A phenylalanine on a loop of General stress protein 13, from Bacillales, marked the site addressed by this nanobody. The site also took in a short helix, neighbouring strands and a loop bearing a tyrosine.

Target sequence: MSEYKVGDVVTGKVTGIQAYGAFVALDEHTQGLVHISEITHGFVKDIHDFLELEQEVKVRILDIDSEANKISLSIRATEENNHTTSKRNQHAMMEKKIMVSIH

Starting nanobody: QVQLQESGGGLVQAGGSLRLSCVASGRSISDDYNVWFRQAPGKERKFVAAIESGSTDYAESVKGRFTISRDNAKNTVHLQMNSLKPEDTAVYYCHSFDDKYHDQYWGKGTQVTVSS

The two are predicted to dock like this:
């Protein structure tokens, strides 16, 4: 049986989208939430600009609250945020919608 | 116990203004990611405005008409709504996200009705 820990980076699938975040299945029995503040650096005004149903995403586990049956996830935290990793070999994780977003 | 309480909603004619307030108790929200969402009848909840560390952003449909602000001394987030339109009619929800503990907080909502 798989055991997830805070800090783990795993690939999941988007199974639900709300204005405040996306539900991501980590396996057949385990789901977490990526809050809109954890999708990318900066504000997410329309989550559909960044994510769509069935999309595979790399997520970092930020918190596991077993009593609330809640797993908090971050897409942003899987981006290697130091200078060297921000070079945008992020192609592996980012949807092309995100990649075409011009700053 | 953490609670968010919205107020300031009501009925207003198109072109009018309302100021929403969201008072937090039980913890400080000064370091939180604060968002106003709204939900029209039969529609999904939608982003309106957010504030984090003094930076703000807005949905395009409200930009230039709405202003989000935060009064940390009163532990309160405001939404100033000017030039209101019937399509702004919705229940407005205050939302706060604690990026340190990854907890979410929601108010129960306040109704805004804009008549033509």
């Amino acid at each position: 049986m798989s055991e997830y820990k805070v800090g783990d980076v795993v690939t999941g699938k988007v199974t639900g989208i709300q204005a405040y975040g996306a539900f991501v299945a980590l396996d057949e029995h385990t789901q977490g939430l990526v809050h809109i503040s954890e999708i990318t650096h900066g504000f997410v005004k329309d989550i559909h600009d960044f994510l769509e149903l069935e999309q595979e995403v790399k997520v970092r586990i930020l918190d596991i609250d077993s009593e609330a049956n809640k797993i908090s996830l971050s897409i942003r935290a899987t981006e290697e945020n130091n200078h060297t990793t921000s070079k945008r070999n992020q192609h592996a994780m980012m949807e092309k919608k995100i990649m075409v977003s011009i700053h | 116990q953490v609670q968010l309480q919205e107020s300031g909603g009501g009925l207003v004619q198109a072109g009018g203004s309302l100021r929403l307030s969201c008072v937090a108790s039980g913890r400080s929200i000064s370091d939180d990611y604060n968002v106003w969402f709204r939900q029209a009848p039969g529609k999904e909840r939608k982003f309106v405005a957010a504030i984090e560390s003094g930076s703000t952003d807005y949905a395009e449909s409200v930009k230039g008409r709405f202003t989000i602000s935060r009064d940390n001394a009163k532990n309160t987030v405001h939404l100033q709504m000017n030039s209101l339109k019937p399509e702004d009619t919705a229940v407005y929800y205050c939302h706060s996200f604690d990026d340190k503990y990854h907890d979410q907080y929601w108010g129960k909502g306040t109704q805004v009705t804009v008549s033509s």

All structures, and all gains, losses and neutral results, were computed rather than measured. Numbering runs sequentially along each chain, not by an antibody scheme, and every mutation was in the binder.

At the start, binder Tyr33 in CDR1 and Ala50, Glu52, Ser55 and Asp57 in CDR2 surrounded that phenylalanine, Phe43. His95, Phe97 and Gln104 in CDR3 met target His35. Framework residues Phe37 and Trp106 lay against target Tyr20, while Asp57 and Glu60 formed salt bridges with target Lys45. This design was the first reference, the running best against which each round was compared.

In round 1, p.Phe97Asn was predicted to weaken binding greatly. Phe97 had rested against target His35 and Ser37, and the variant could not be placed reliably. A small polar amide probably could not replace the ring's broad packing surface.

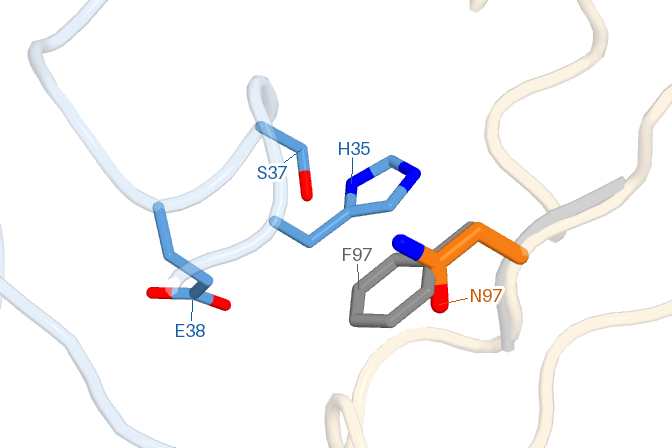
The p.Phe97Asn site, with the old side chain in gray, the new one in orange and target His35, Ser37 and Glu38 in blue. Each close-up shows one of several predicted models, with close polar atoms joined by dashes; some don't hold up in repeat predictions, and the text doesn't count them.

Round 2 introduced p.Ser55Phe/p.His102Leu, and predicted affinity was lower. The nanobody sat differently: position 55 lost its contact with target Phe43, and Leu102 met target His35, whereas His102 had lain against Leu62 and Ser72. Neither mutation could be blamed alone.

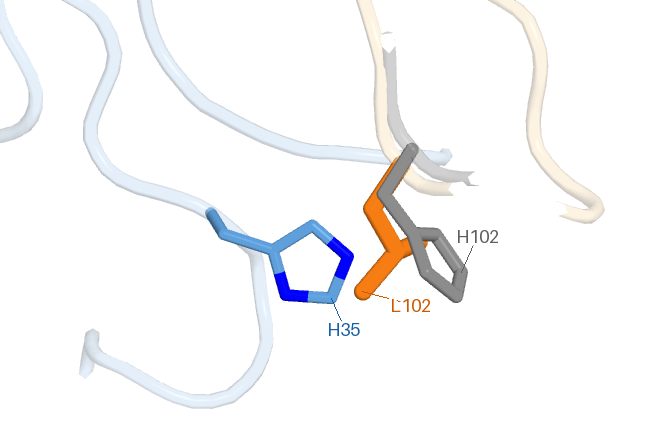
The p.His102Leu mutation beside target His35.

With p.Tyr58Arg in round 3, predicted binding was stronger, and the variant became the reference. Both side chains at this CDR2 position only grazed target Lys45, so the contacts did not explain the gain.

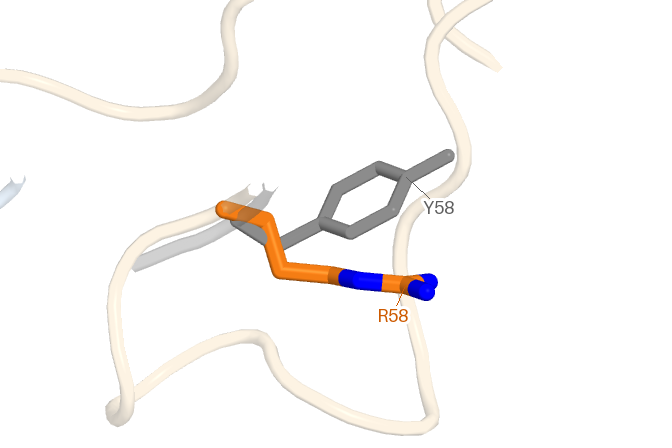
The p.Tyr58Arg mutation, with no target residue near enough to draw.

Round 4 brought p.Ser55Arg/p.Gln104Met, and the modelled interface improved. Position 55 stayed against target Phe43. Gln104 had packed only against target His35, but Met104 also reached Tyr20 and Leu33. A flexible, nonpolar side chain plausibly suited that patch, although the two mutations were not separated. Both joined Arg58 in the reference.

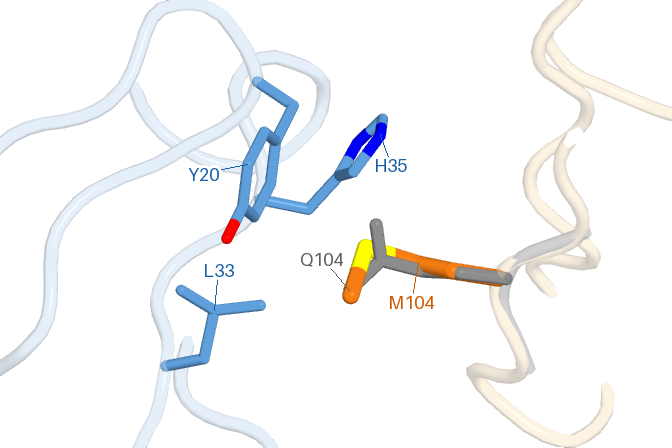
The p.Gln104Met mutation among target Tyr20, Leu33 and His35.

In round 5, p.Arg58Val/p.Phe97Leu made predicted binding much weaker. Arg58 had been marginal to the interface, while Phe97 had covered target His35, and no dependable pose remained. Leucine may have lacked the flat face needed against histidine, but losing Arg58 could also have mattered.

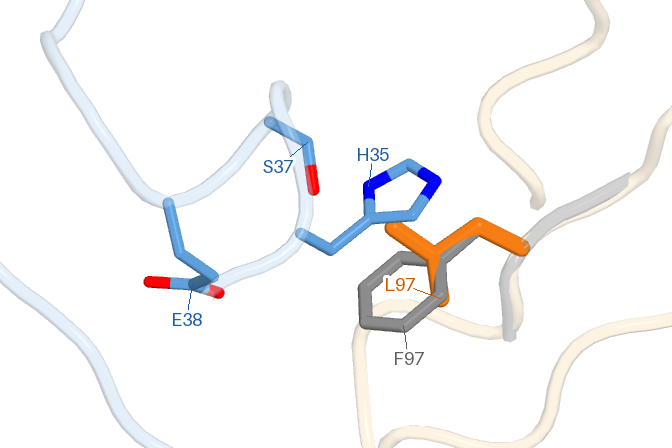
The p.Phe97Leu mutation overlaid on the earlier pose, with target His35, Ser37 and Glu38.

Round 6 tested p.Tyr33Ile, and the modelled interface deteriorated sharply. Tyr33 had spanned target His35, Ile36, Ser37 and Phe43, linking strand, helix and loop. The variant's placement was uncertain, suggesting that a shorter, branched side chain could not bridge them despite being hydrophobic.

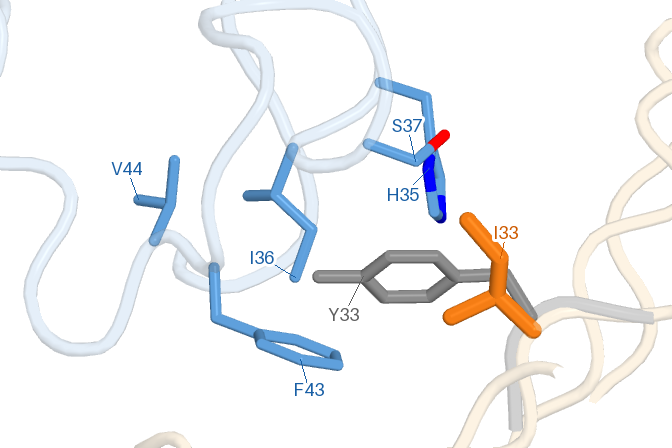
The p.Tyr33Ile mutation overlaid on the earlier pose, with target His35, Ile36, Ser37 and Phe43.

For p.Tyr33Leu/p.Tyr101Ser in round 7, predicted affinity was far lower. No reliable binding arrangement emerged. Tyr101 in CDR3 had only brushed target Asp63 and Lys70, so losing the extensive packing of Tyr33 seemed the likelier cause, though the pairing left this unproven.

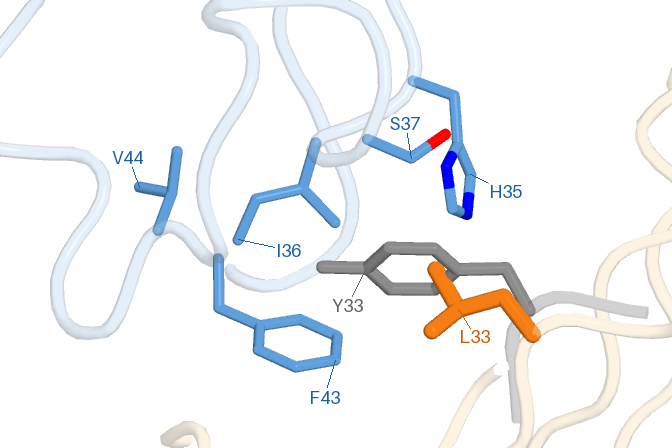
The p.Tyr33Leu mutation with target His35, Ile36, Ser37 and Phe43.

Round 8 combined p.Arg58Thr/p.Phe97Leu and was predicted to weaken binding severely. As in round 5, the ring against target His35 and the arginine near Lys45 went together, and the pose became doubtful. Polar threonine in place of valine brought no rescue.

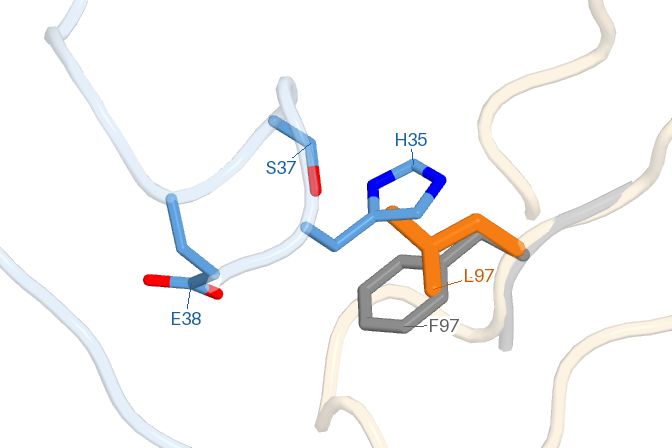
Target His35, Ser37 and Glu38 around p.Phe97Leu, shown in the earlier pose.

After p.Ala50Phe/p.His102Arg in round 9, predicted binding was far weaker. Ala50 had fitted against target Phe43, and His102 had contacted target Leu62, Asp63 and Ser72, with a backbone hydrogen bond to Lys70. The variant found no convincing position. Crowding by phenylalanine, a poor fit of the longer arginine, or both could have been responsible.

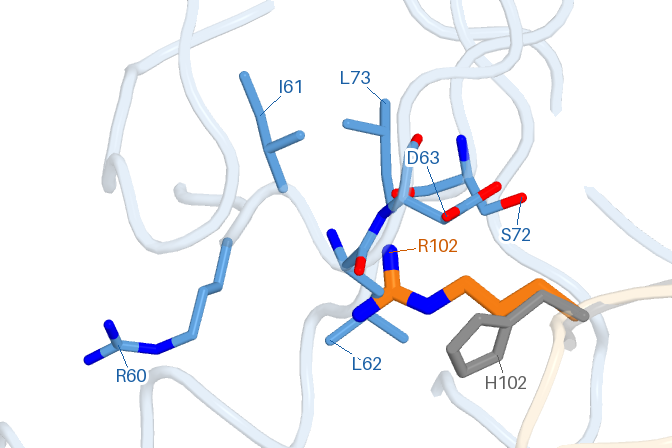
The p.His102Arg mutation overlaid on the earlier pose, near target Leu62, Asp63 and Ser72.

In round 10, p.Arg55Phe/p.Thr56Met left predicted affinity essentially unchanged, and the reference was retained. Phenylalanine lay against target Phe43 as arginine had, while position 56 still only skimmed it. Extra hydrophobicity in this part of CDR2 apparently offered little.

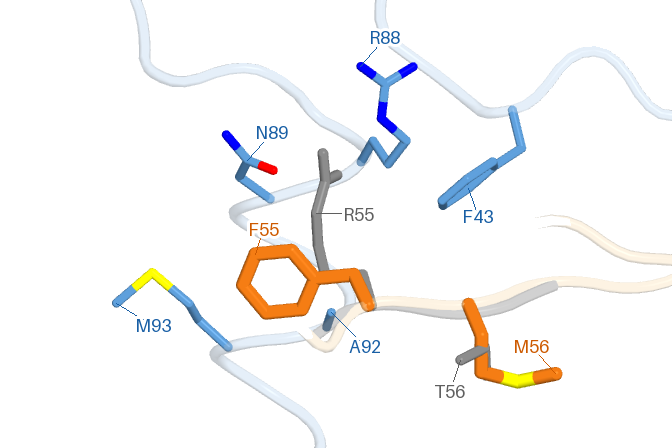
The p.Arg55Phe/p.Thr56Met pair with target Phe43, Arg88, Asn89, Ala92 and Met93.

Round 11 applied the reversion p.Arg58Tyr, and the modelled interface deteriorated greatly. The pose changed, and Tyr58 kept no consistent contact with the target. This agreed with round 3 in favouring arginine, although its faint contact with target Lys45 again supplied no explanation.

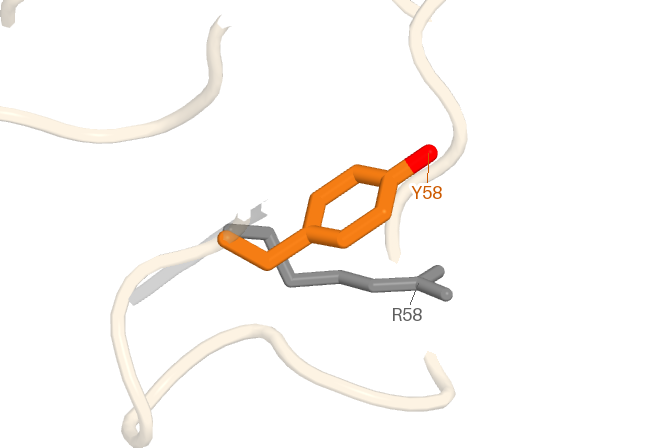
The p.Arg58Tyr mutation, with no target residue within drawing distance.

With p.Tyr33Ile/p.Arg58Lys in round 12, predicted affinity was much lower. The ring linking target His35 to Phe43 was gone, and the complex was poorly defined. Since p.Tyr33Ile had been very damaging alone, this round could not show whether lysine could stand in for Arg58.

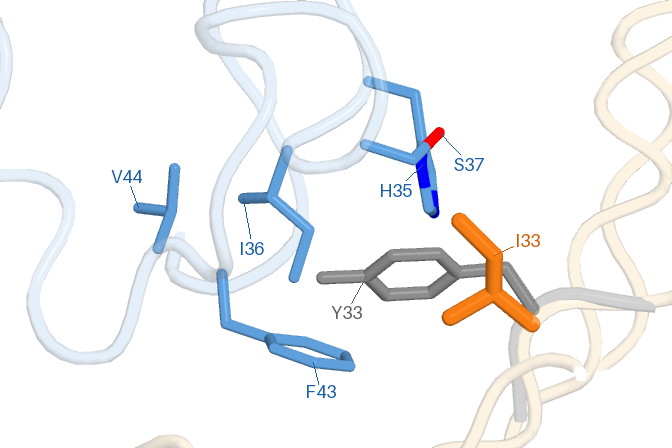
Target His35, Ile36, Ser37 and Phe43 around p.Tyr33Ile, shown in the earlier pose.

Round 13, p.Ala50Ser/p.Thr56Asp, was predicted to weaken binding substantially. In an altered pose, Ser50 hydrogen-bonded to target Gln18 instead of packing against Phe43, and Asp56 lost even threonine's light touch. Added polarity may have suited the phenyl ring poorly, and the new hydrogen bond did not compensate.

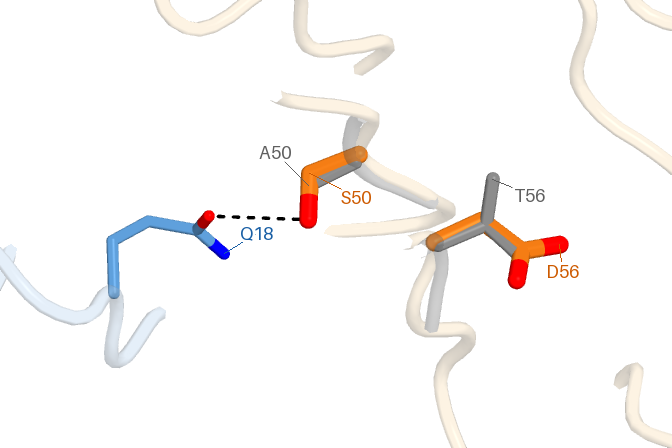
The p.Ala50Ser/p.Thr56Asp pair with target Gln18.

Round 14, p.Phe97Tyr/p.Tyr101Thr, was predicted to strengthen binding, and both mutations entered the reference. Tyr97 kept a ring against target His35, also packed against Ser37 and Glu38, and hydrogen-bonded to Glu38. Thr101 only grazed target Asp63. The gain came despite losing the salt bridge from Asp57 to target Lys45 and the packing of His102 against Asp63. Tyrosine's hydroxyl was a plausible cause, but it was not tested alone.

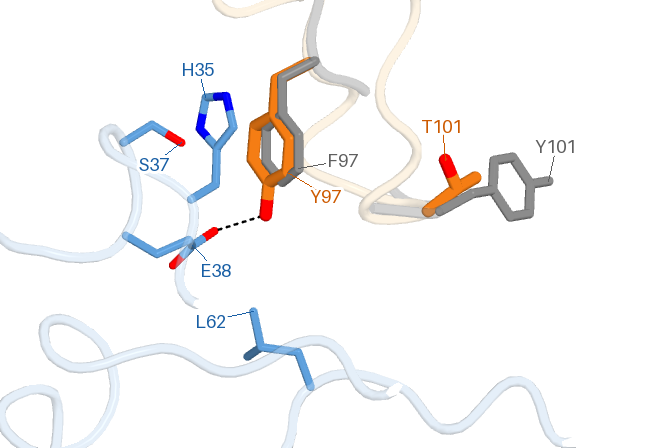
The p.Phe97Tyr/p.Tyr101Thr pair with target His35, Ser37, Glu38 and Leu62.

In round 15, p.Glu52Gln/p.Met104Asn gave weaker predicted binding. Gln52 scarcely reached target Phe43, where Glu52 had packed. Asn104 lost target Tyr20 and only brushed Leu33 and His35. Asparagine was probably too short and polar for that patch, though either loss could have contributed.

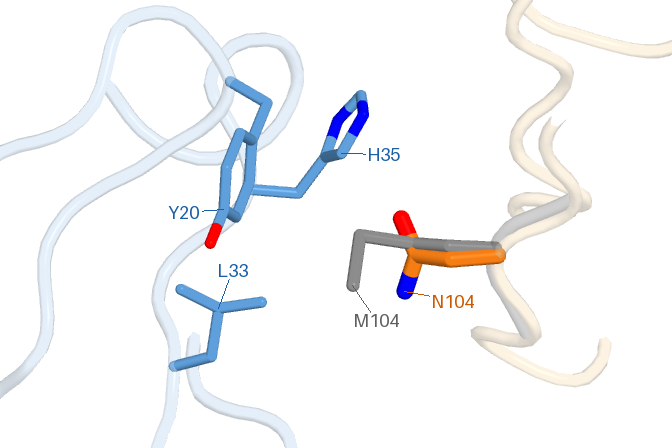
The p.Met104Asn mutation among target Tyr20, Leu33 and His35.

Under p.Tyr33Gln/p.Asp57Tyr in round 16, the modelled interface deteriorated severely. Gln33 made only glancing contact with the former partners of Tyr33, and Tyr57 kept target Phe43 but lost Lys45. Binder Phe47 gained contact with Phe43, but Glu52 and Arg55 lost it, and His95 stopped packing against target His35. The pair appeared to loosen the surrounding interface.

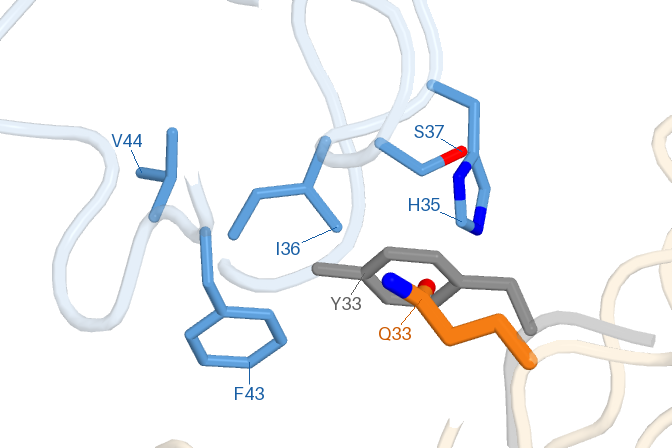
The p.Tyr33Gln mutation with target His35, Ile36, Ser37 and Phe43.

The best design was the reference from round 14, carrying p.Ser55Arg/p.Tyr58Arg/p.Phe97Tyr/p.Tyr101Thr/p.Gln104Met. Its predicted binding was far stronger than that of the starting nanobody, and its interface was modelled with confidence.

Final nanobody: QVQLQESGGGLVQAGGSLRLSCVASGRSISDDYNVWFRQAPGKERKFVAAIESGRTDRAESVKGRFTISRDNAKNTVHLQMNSLKPEDTAVYYCHSYDDKTHDMYWGKGTQVTVSS

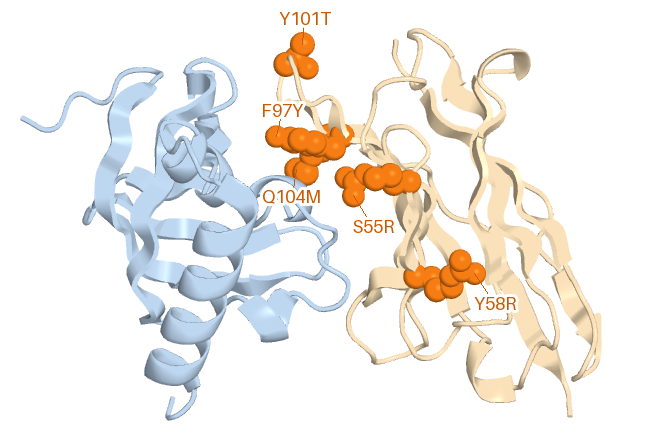
The whole final complex, with the target in pale blue, the binder in pale orange and side chains that differ from the start as orange spheres.

Overall, the predictions favoured aromatic rings at the centre of the interface: binder Tyr33 spanning target His35, Ile36, Ser37 and Phe43, and Tyr97 covering His35 while hydrogen-bonding to Glu38. They also favoured a long, nonpolar Met104 against target Tyr20, Leu33 and His35, although the support for Tyr97 and Met104 came from paired mutations. Arg58 was preferred to tyrosine for reasons the contacts did not reveal.

Around this core, the best model kept a small Ala50, along with Glu52 and Asp57, against target Phe43, His95 hydrogen-bonded to target His35, and His102 on target Leu62 and Ser72. Framework aromatics covered target Tyr20, and binder Glu60 and Asp103 formed salt bridges with target Lys45 and Lys70, respectively, though these were never varied. Binder positions 55, 56 and 101 accepted some change. The predictions argued against non-aromatic residues at 33 or 97 and, less certainly, against bulk or polarity at 50, replacing His102, or a short polar side chain at 104.